# Fitting a minibinder to an RlpA-like barrel protein

The target is an RlpA-like double-psi beta-barrel domain-containing protein from the Parcubacteria group: MIRRGLVALTIIAIRTSDASKPMALGAKDIPSCQILGEAEVTYYGGDFHGRPMANGKVFDKEDPTIVASPILDMGRRVRITHVANRKSIEVVVQDRMPKDAPLNALDVSEAAARKLGIQTVGRARLFVEAY

The starting design is an 83-residue minibinder: MTEEEFRAVMRRLAASALEYRREYGPDSPEFVSYVEFVAEVLARQAPKYGITAKEFLRSFADLLGFEAVEIAPGDYIFRPRAQ

Folding the sequences together gives this model.
Amino acid sequence: MIRRGLVALTIIAIRTSDASKPMALGAKDIPSCQILGEAEVTYYGGDFHGRPMANGKVFDKEDPTIVASPILDMGRRVRITHVANRKSIEVVVQDRMPKDAPLNALDVSEAAARKLGIQTVGRARLFVEAY
Amino acid sequence: MTEEEFRAVMRRLAASALEYRREYGPDSPEFVSYVEFVAEVLARQAPKYGITAKEFLRSFADLLGFEAVEIAPGDYIFRPRAQ
Repeated sequence: MIRRGLVALTIIAIRTSDASKPMALGAKDIPSCQILGEAEVTYYGGDFHGRPMANGKVFDKEDPTIVASPILDMGRRVRITHVANRKSIEVVVQDRMPKDAPLNALDVSEAAARKLGIQTVGRARLFVEAY
Repeated sequence: MTEEEFRAVMRRLAASALEYRREYGPDSPEFVSYVEFVAEVLARQAPKYGITAKEFLRSFADLLGFEAVEIAPGDYIFRPRAQ
């Protein structure tokens, strides 16, 4: 829990390119993105299944590509990464949250939550990039 | 995004990392993993904005109170700043 008598020896290893291989992609090979940083990510499911979303489509709790946002444009592609468990998914903004939600909050489908490993805990602070 | 805007993102994410450090501790896997992940993401993108990965890593480390040391081509460590 609290430090086990360790000296504050914070050495963090960063690998920007693997000398043996293609980690070193050129700048043009990486899509331009807006790094949103930490966001509170929750999920929604059963009570909303079959209801219209803000983009006019019907919500399917088993579609792992669905995310709701209070501010991102419909159709915006988003990558969500659970840094601790290393799971990452790509989703598309298809629904709207109330504007009084935190502006960086996201609500994903139940299927997306399963892929991210947050279904049991119900919410997590996750890293978000929008394309 | 301009170079200036990228540097603003860098500062914002450094501030977030310091919140992780305060919340979880400087040796915690939560803080260490966050810094590692963010540094790798930003280092890959920095060249798009005219900032070398090396220049970015030095700047990011400095904001966090670390020294960035290149231990092999493309391999860095962040370590506590020597006096």

The site spans the target's extended stretch from A8 to T16, its segment from I30 to E38, and a surface around T81, V83 and R125 to Y131. The binder faces it with helices and a strand. All structures and outcomes here come from computation, with no affinity measured.

Each candidate is compared with the working design, the best so far, and its replacements carry forward only if it comes out ahead.

## The helical face

What happens with L to F at position 13, in helix 1, and F to L at position 37, in helix 2?

Prediction: The pair is expected to hurt. Both original side chains rest on target F127, and binder F37 also reaches target T81 and V83. The candidate cannot be placed reliably, but leucine and phenylalanine differ in shape, so exchanging them may spoil the fit.

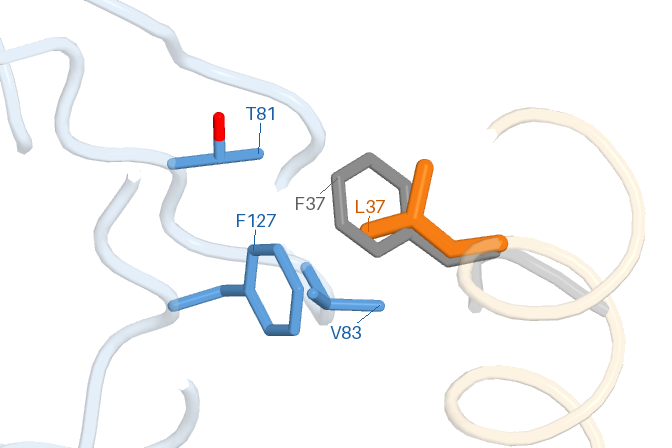
F to L at position 37, laid onto the earlier pose near target T81, V83 and F127, with the old side chain gray, the new one orange and target residues blue. Throughout, dashed lines are the polar contacts of just the one model drawn; the text follows the consensus of the predictions, so the two can differ.

What about F to W at position 37 and E to D at position 40, both in helix 2?

Prediction: Predicted binding is reduced, with no dependable pose. Tryptophan may be too bulky for the patch at target T81, V83 and F127. The shorter aspartate could also matter, although binder E40 only grazes target A13 to R15.

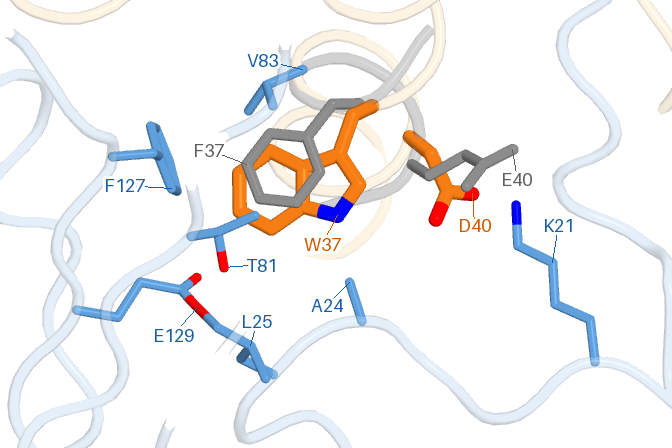
F to W at position 37 and E to D at position 40, with target T81, V83, F127 and E129.

How does helix 2 take F to P at position 31 and V to L at position 38?

Prediction: This is predicted to impair binding. Binder F31 brushes target I12, while binder V38 packs against target F127. The new arrangement is uncertain; proline could disturb the helix, or leucine could crowd the target's ring.

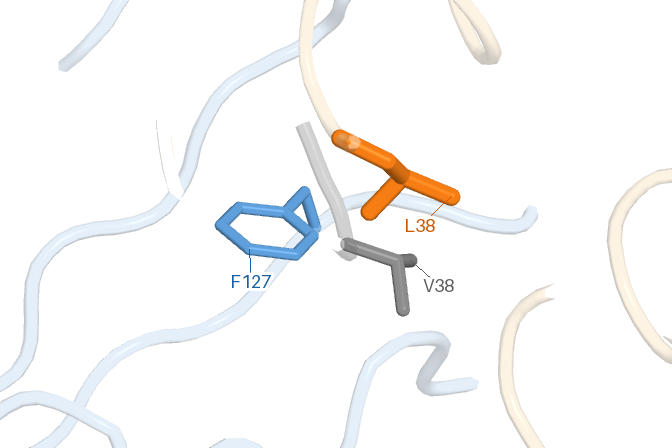
V to L at position 38, beside target F127.

Staying in helix 2, what follows from Y to N at position 34 and E to Y at position 36?

Prediction: These replacements are expected to hurt, and no trustworthy pose emerges. Asparagine removes the ring lying against target E38. Tyrosine adds bulk where glutamate skims target I12 to I14. Either could be responsible.

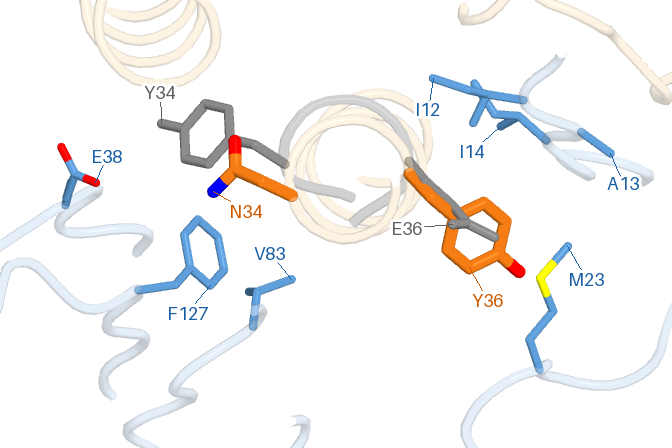
Y to N at position 34 and E to Y at position 36, with target I12, A13, I14 and E38.

## Around helix 2

What does D to N at position 27, in the loop before helix 2, do?

Prediction: Predicted binding is essentially unchanged. Asparagine keeps the hydrogen bond to target T10 but loses contact with target A8 and the L9 backbone. Those contacts and the negative charge appear dispensable. The starting design stays.

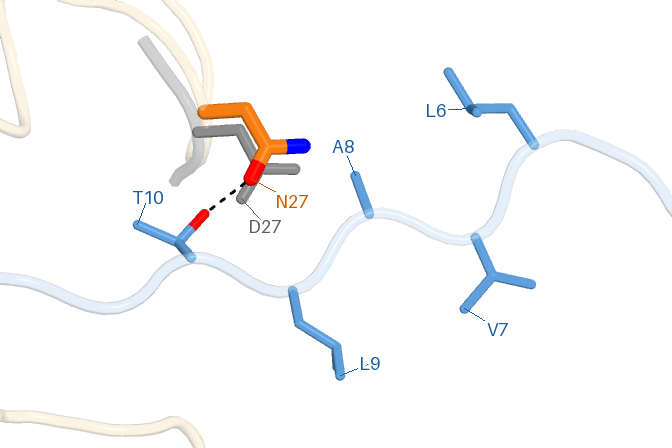
D to N at position 27, near target A8, L9 and T10.

And S to D at position 33, in helix 2?

Prediction: It is predicted to improve binding. Serine hardly reaches target V83, whereas aspartate forms a salt bridge with target R86. That pairing of opposite charges probably explains the gain, and D33 enters the working design.

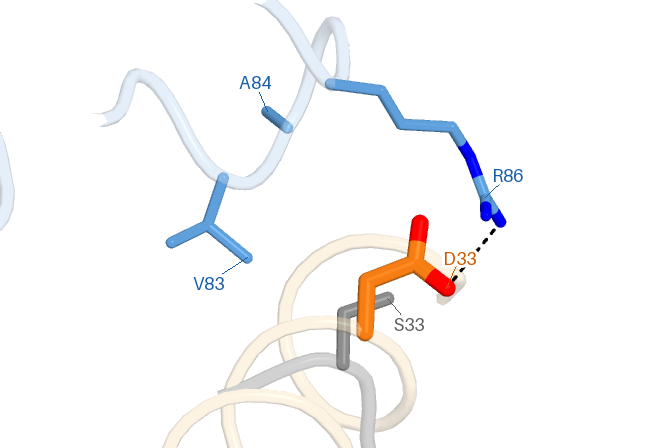
S to D at position 33, near target V83, A84 and R86.

How about V to F at position 41, further along the helix?

Prediction: Predicted binding is reduced. Valine makes only glancing contact with target F127 and E129, but that need not mean there is room for a ring. Crowding is plausible, though the candidate has no reliable pose to show it.

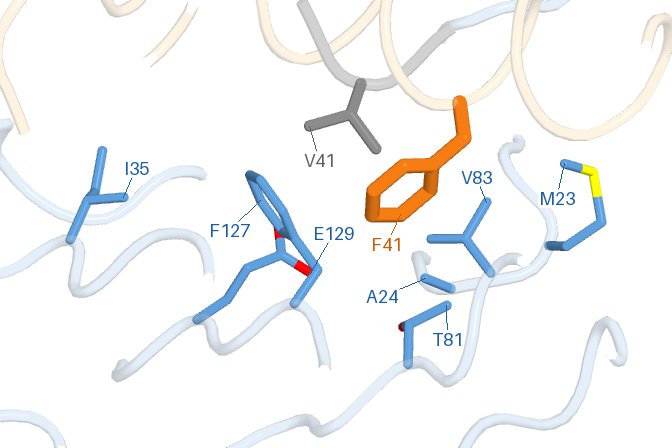
V to F at position 41, with target I35, F127 and E129.

What if D to N at position 27 comes with Y to F at position 34?

Prediction: The combination is expected to help. Binder N27 keeps the bond to target T10, and binder F34 still packs against target E38, now without a hydroxyl. Helix 1 gains contacts with target G37 and E38, while two bonds to the target backbone disappear elsewhere. Since N27 alone was neutral earlier, F34 is the likelier contributor. Both carry forward.

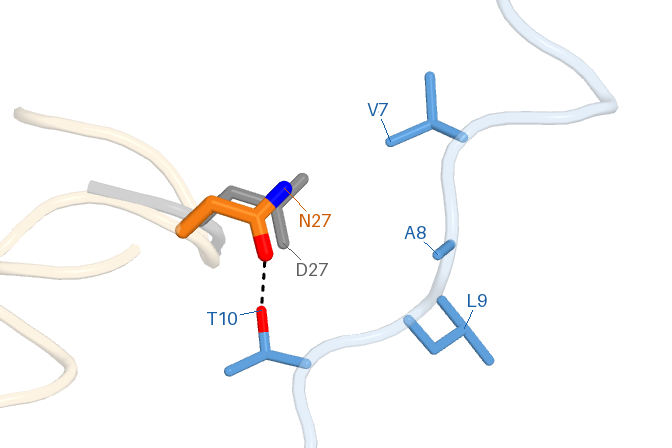
D to N at position 27, beside target A8, L9 and T10.

## The helices and the pairing strand

What comes of V to L at position 9, in helix 1, and V to N at position 41?

Prediction: Predicted binding is sharply reduced. Leucine turns a marginal contact with target I35 into real packing. However, binder V41 packs against target I35 and F127 in the working design, and asparagine largely gives that up. A polar amide probably suits this hydrophobic spot poorly.

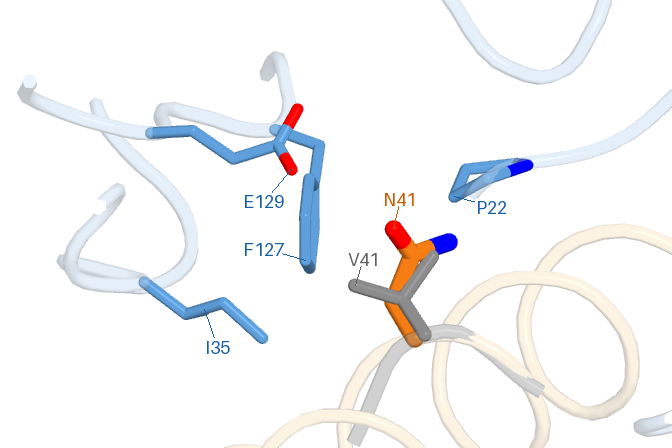
V to N at position 41, near target I35, F127 and E129.

What about M to F at position 1, the binder's tip, and D to E at position 75, in strand 2?

Prediction: The pair is predicted to impair binding. Phenylalanine keeps contact with target Q34 and adds I35, but the longer glutamate loses aspartate's hydrogen bond to target S17. Binder Y20 also loses its bond to target R125. The lost bonds may outweigh the added packing.

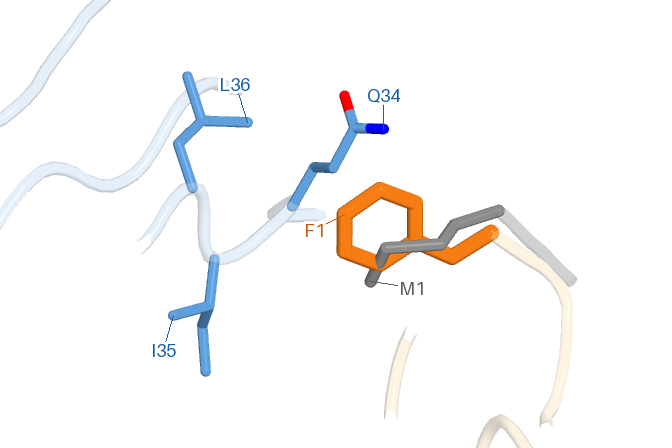
M to F at position 1, with target Q34, I35 and L36.

How do F to L at position 34 and Y to W at position 76, in strand 2, fare?

Prediction: They are expected to hurt badly, leaving no credible pose. Leucine removes the ring against target E38. Binder Y76 pairs with target I14 through its backbone, which tryptophan could also do, though its bulk might interfere.

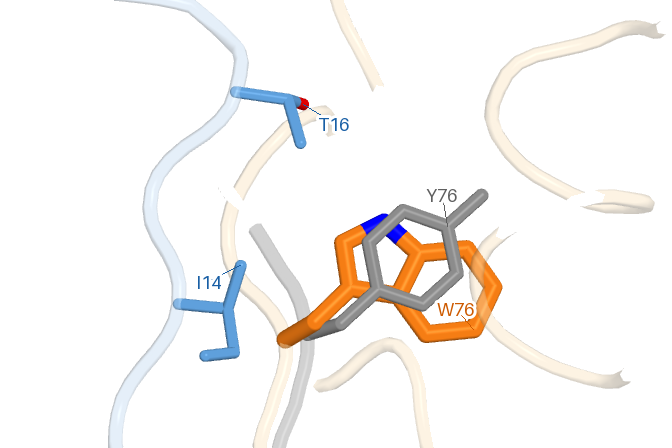
Y to W at position 76, near target I14 and T16.

What happens in helix 2 with E to L at position 36 and A to M at position 39?

Prediction: Predicted binding is greatly reduced, and the placement is uncertain. Binder A39 sits against target I14, where methionine may not fit. Leucine also removes a polar group beside target I12 to I14.

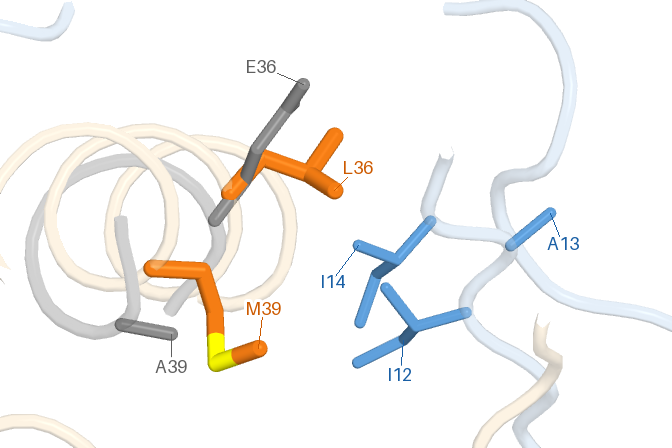
E to L at position 36 and A to M at position 39, with target I12, A13 and I14.

And Y to A at position 20, in helix 1, with F to Y at position 34?

Prediction: This is predicted to impair binding severely. Binder Y20 packs against and hydrogen-bonds to target E38 and R125, while alanine holds no stable contact. The binder shifts, and its Y34 meets target R86 instead of E38. Tyrosine at 34 was compatible with the original pose, so losing Y20 is the likelier cause.

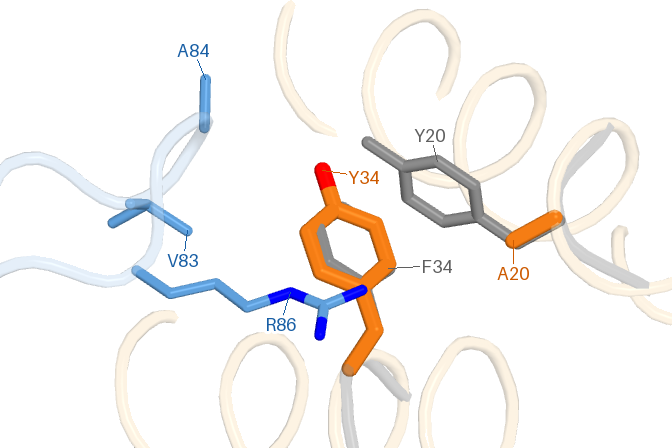
Y to A at position 20 and F to Y at position 34, with the old binder laid onto the new pose near target V83, A84 and R86.

What does E to Q at position 36 do alongside F to M at position 66, in strand 1?

Prediction: Predicted binding is improved. Glutamine hydrogen-bonds to the backbone of target A13, which glutamate only skims; an amide can donate a bond where a carboxylate cannot. Methionine packs against target T10 instead of I12, and binder F31 settles against I12. The credit cannot be divided, and both replacements join the working design.

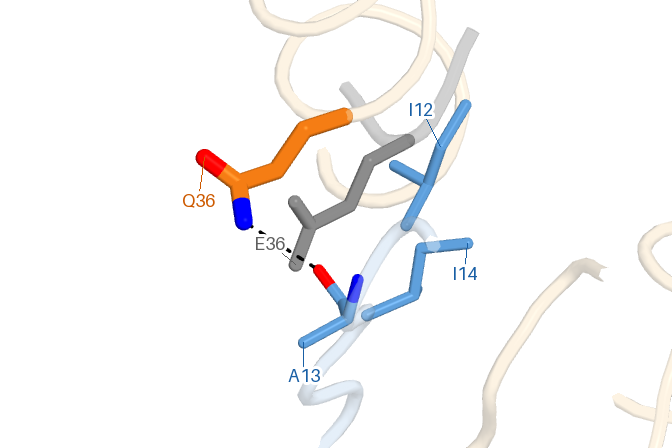
E to Q at position 36, beside target I12, A13 and I14.

## The rim of the interface

What follows from S to R at position 16, in helix 1, and K to R at position 48, in helix 2?

Prediction: The pair is expected to hurt considerably. Binder S16 hydrogen-bonds to target E38 and R125. Arginine there forms a salt bridge with E38 but brings positive charge close to R125, which loses its salt bridge with binder E19. Position 48 trades contacts with target I30 for a bond to the P31 backbone. Repulsion at position 16 is a plausible cause.

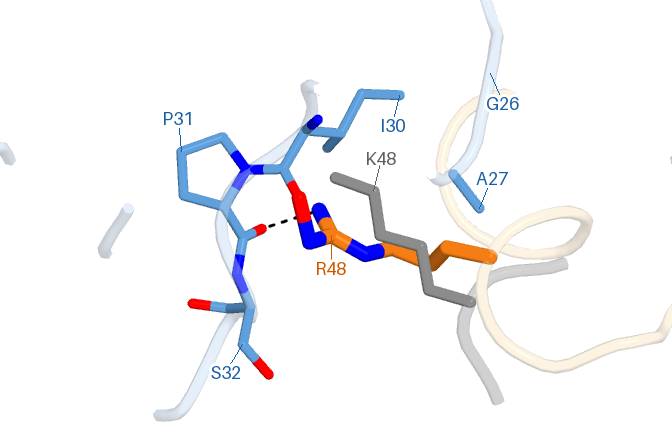
K to R at position 48, near target I30, P31 and S32.

What about Y to L at position 20 and Y to F at position 49, in helix 2?

Prediction: Predicted binding is much reduced, with no reliable pose. Binder Y20 hydrogen-bonds to target E38, and binder Y49 to target S32 and the C33 backbone. Neither new side chain has a hydroxyl, which may explain the loss.

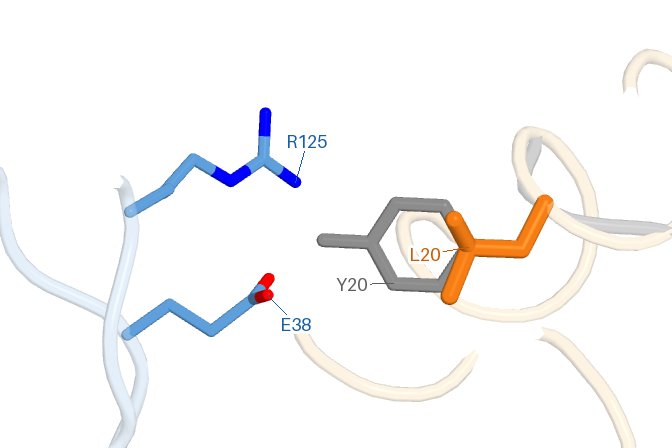
Y to L at position 20, laid onto the earlier pose beside target E38 and R125.

How does helix 2 respond to Q to H at position 45 and K to R at position 48?

Prediction: This is predicted to improve binding. Glutamine makes only light contacts, whereas histidine packs against target L36 and Y131 and hydrogen-bonds to target E129. Its polar ring seems suited to this mixed surface. Arginine moves position 48 from target I30 to S32, and binder M1 and L42 gain contacts. Neither replacement is tested alone, and both are kept.

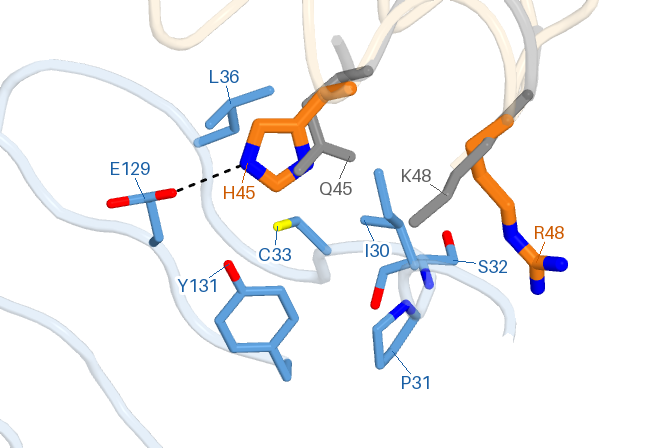
Q to H at position 45 and K to R at position 48, with target S32, L36, E129 and Y131.

What happens with E to R at position 40 and R to A at position 48?

Prediction: Predicted binding is strongly reduced. Binder E40 now packs against target I14 and R15 and bonds to the R15 backbone. Arginine barely keeps in touch, perhaps repelled by R15. Alanine loses contact with target S32, so both replacements may cost something.

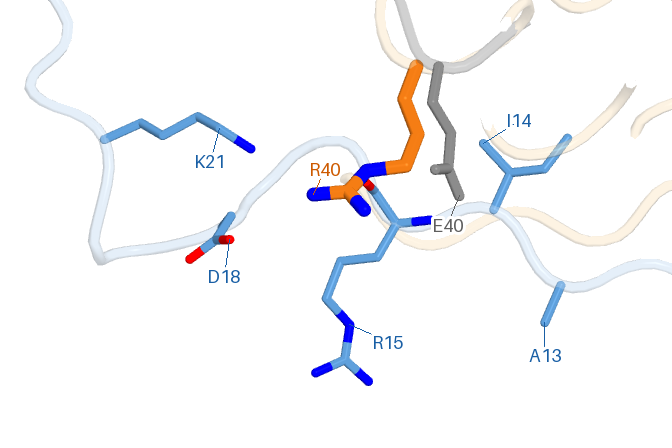
E to R at position 40, near target I14, R15 and D18.

What does L to I at position 57, in helix 3, do?

Prediction: Predicted binding stays about the same. Leucine grazes target I14 and T16, and isoleucine only I14. So peripheral a contact seems to tolerate either shape. The working design keeps leucine.

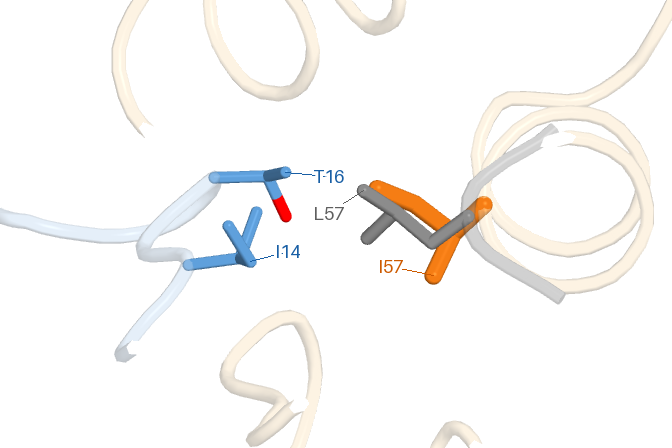
L to I at position 57, near target I14 and T16.

## What this target wants

The best design overall carries N27, D33, F34, Q36, H45, R48 and M66. It has a confidently modelled interface and far better predicted binding than the start.

Its sequence is: MTEEEFRAVMRRLAASALEYRREYGPNSPEFVDFVQFVAEVLARHAPRYGITAKEFLRSFADLLGMEAVEIAPGDYIFRPRAQ

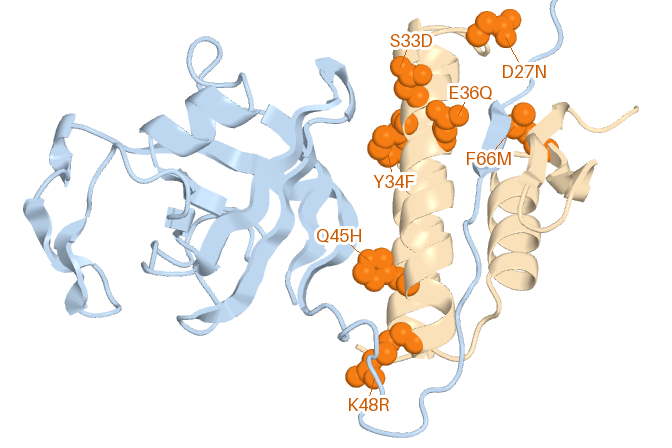
The whole final complex, with the target pale blue, the binder pale orange and side chains that differ from the start as orange spheres.

The predictions favor a hydrophobic center, with binder L13, F37, V38, V41 and L42 around target F127. Binder V32, V35 and a small A39 cover target I12 and I14, while the backbones of binder G74, Y76 and F78 pair with target T16, I14 and I12.

Around that center, they favor well-placed polar groups: binder S16 and Y20 for target E38, Q36 for the target A13 backbone, E40 beside target R15, H45 for target E129, and Y49 for the target C33 backbone. Phenylalanine suits position 34, and a long side chain at 48 reaches target S32. Aspartate at 33 is favored too, although its salt bridge with target R86 is not among the final model's contacts.

They disfavor a large or polar residue at 41, extra bulk at 37 to 39, loss of tyrosine at 20, and positive charge near target R15 or R125. Most of these warnings rest on paired replacements, so the blame on any one position remains an inference.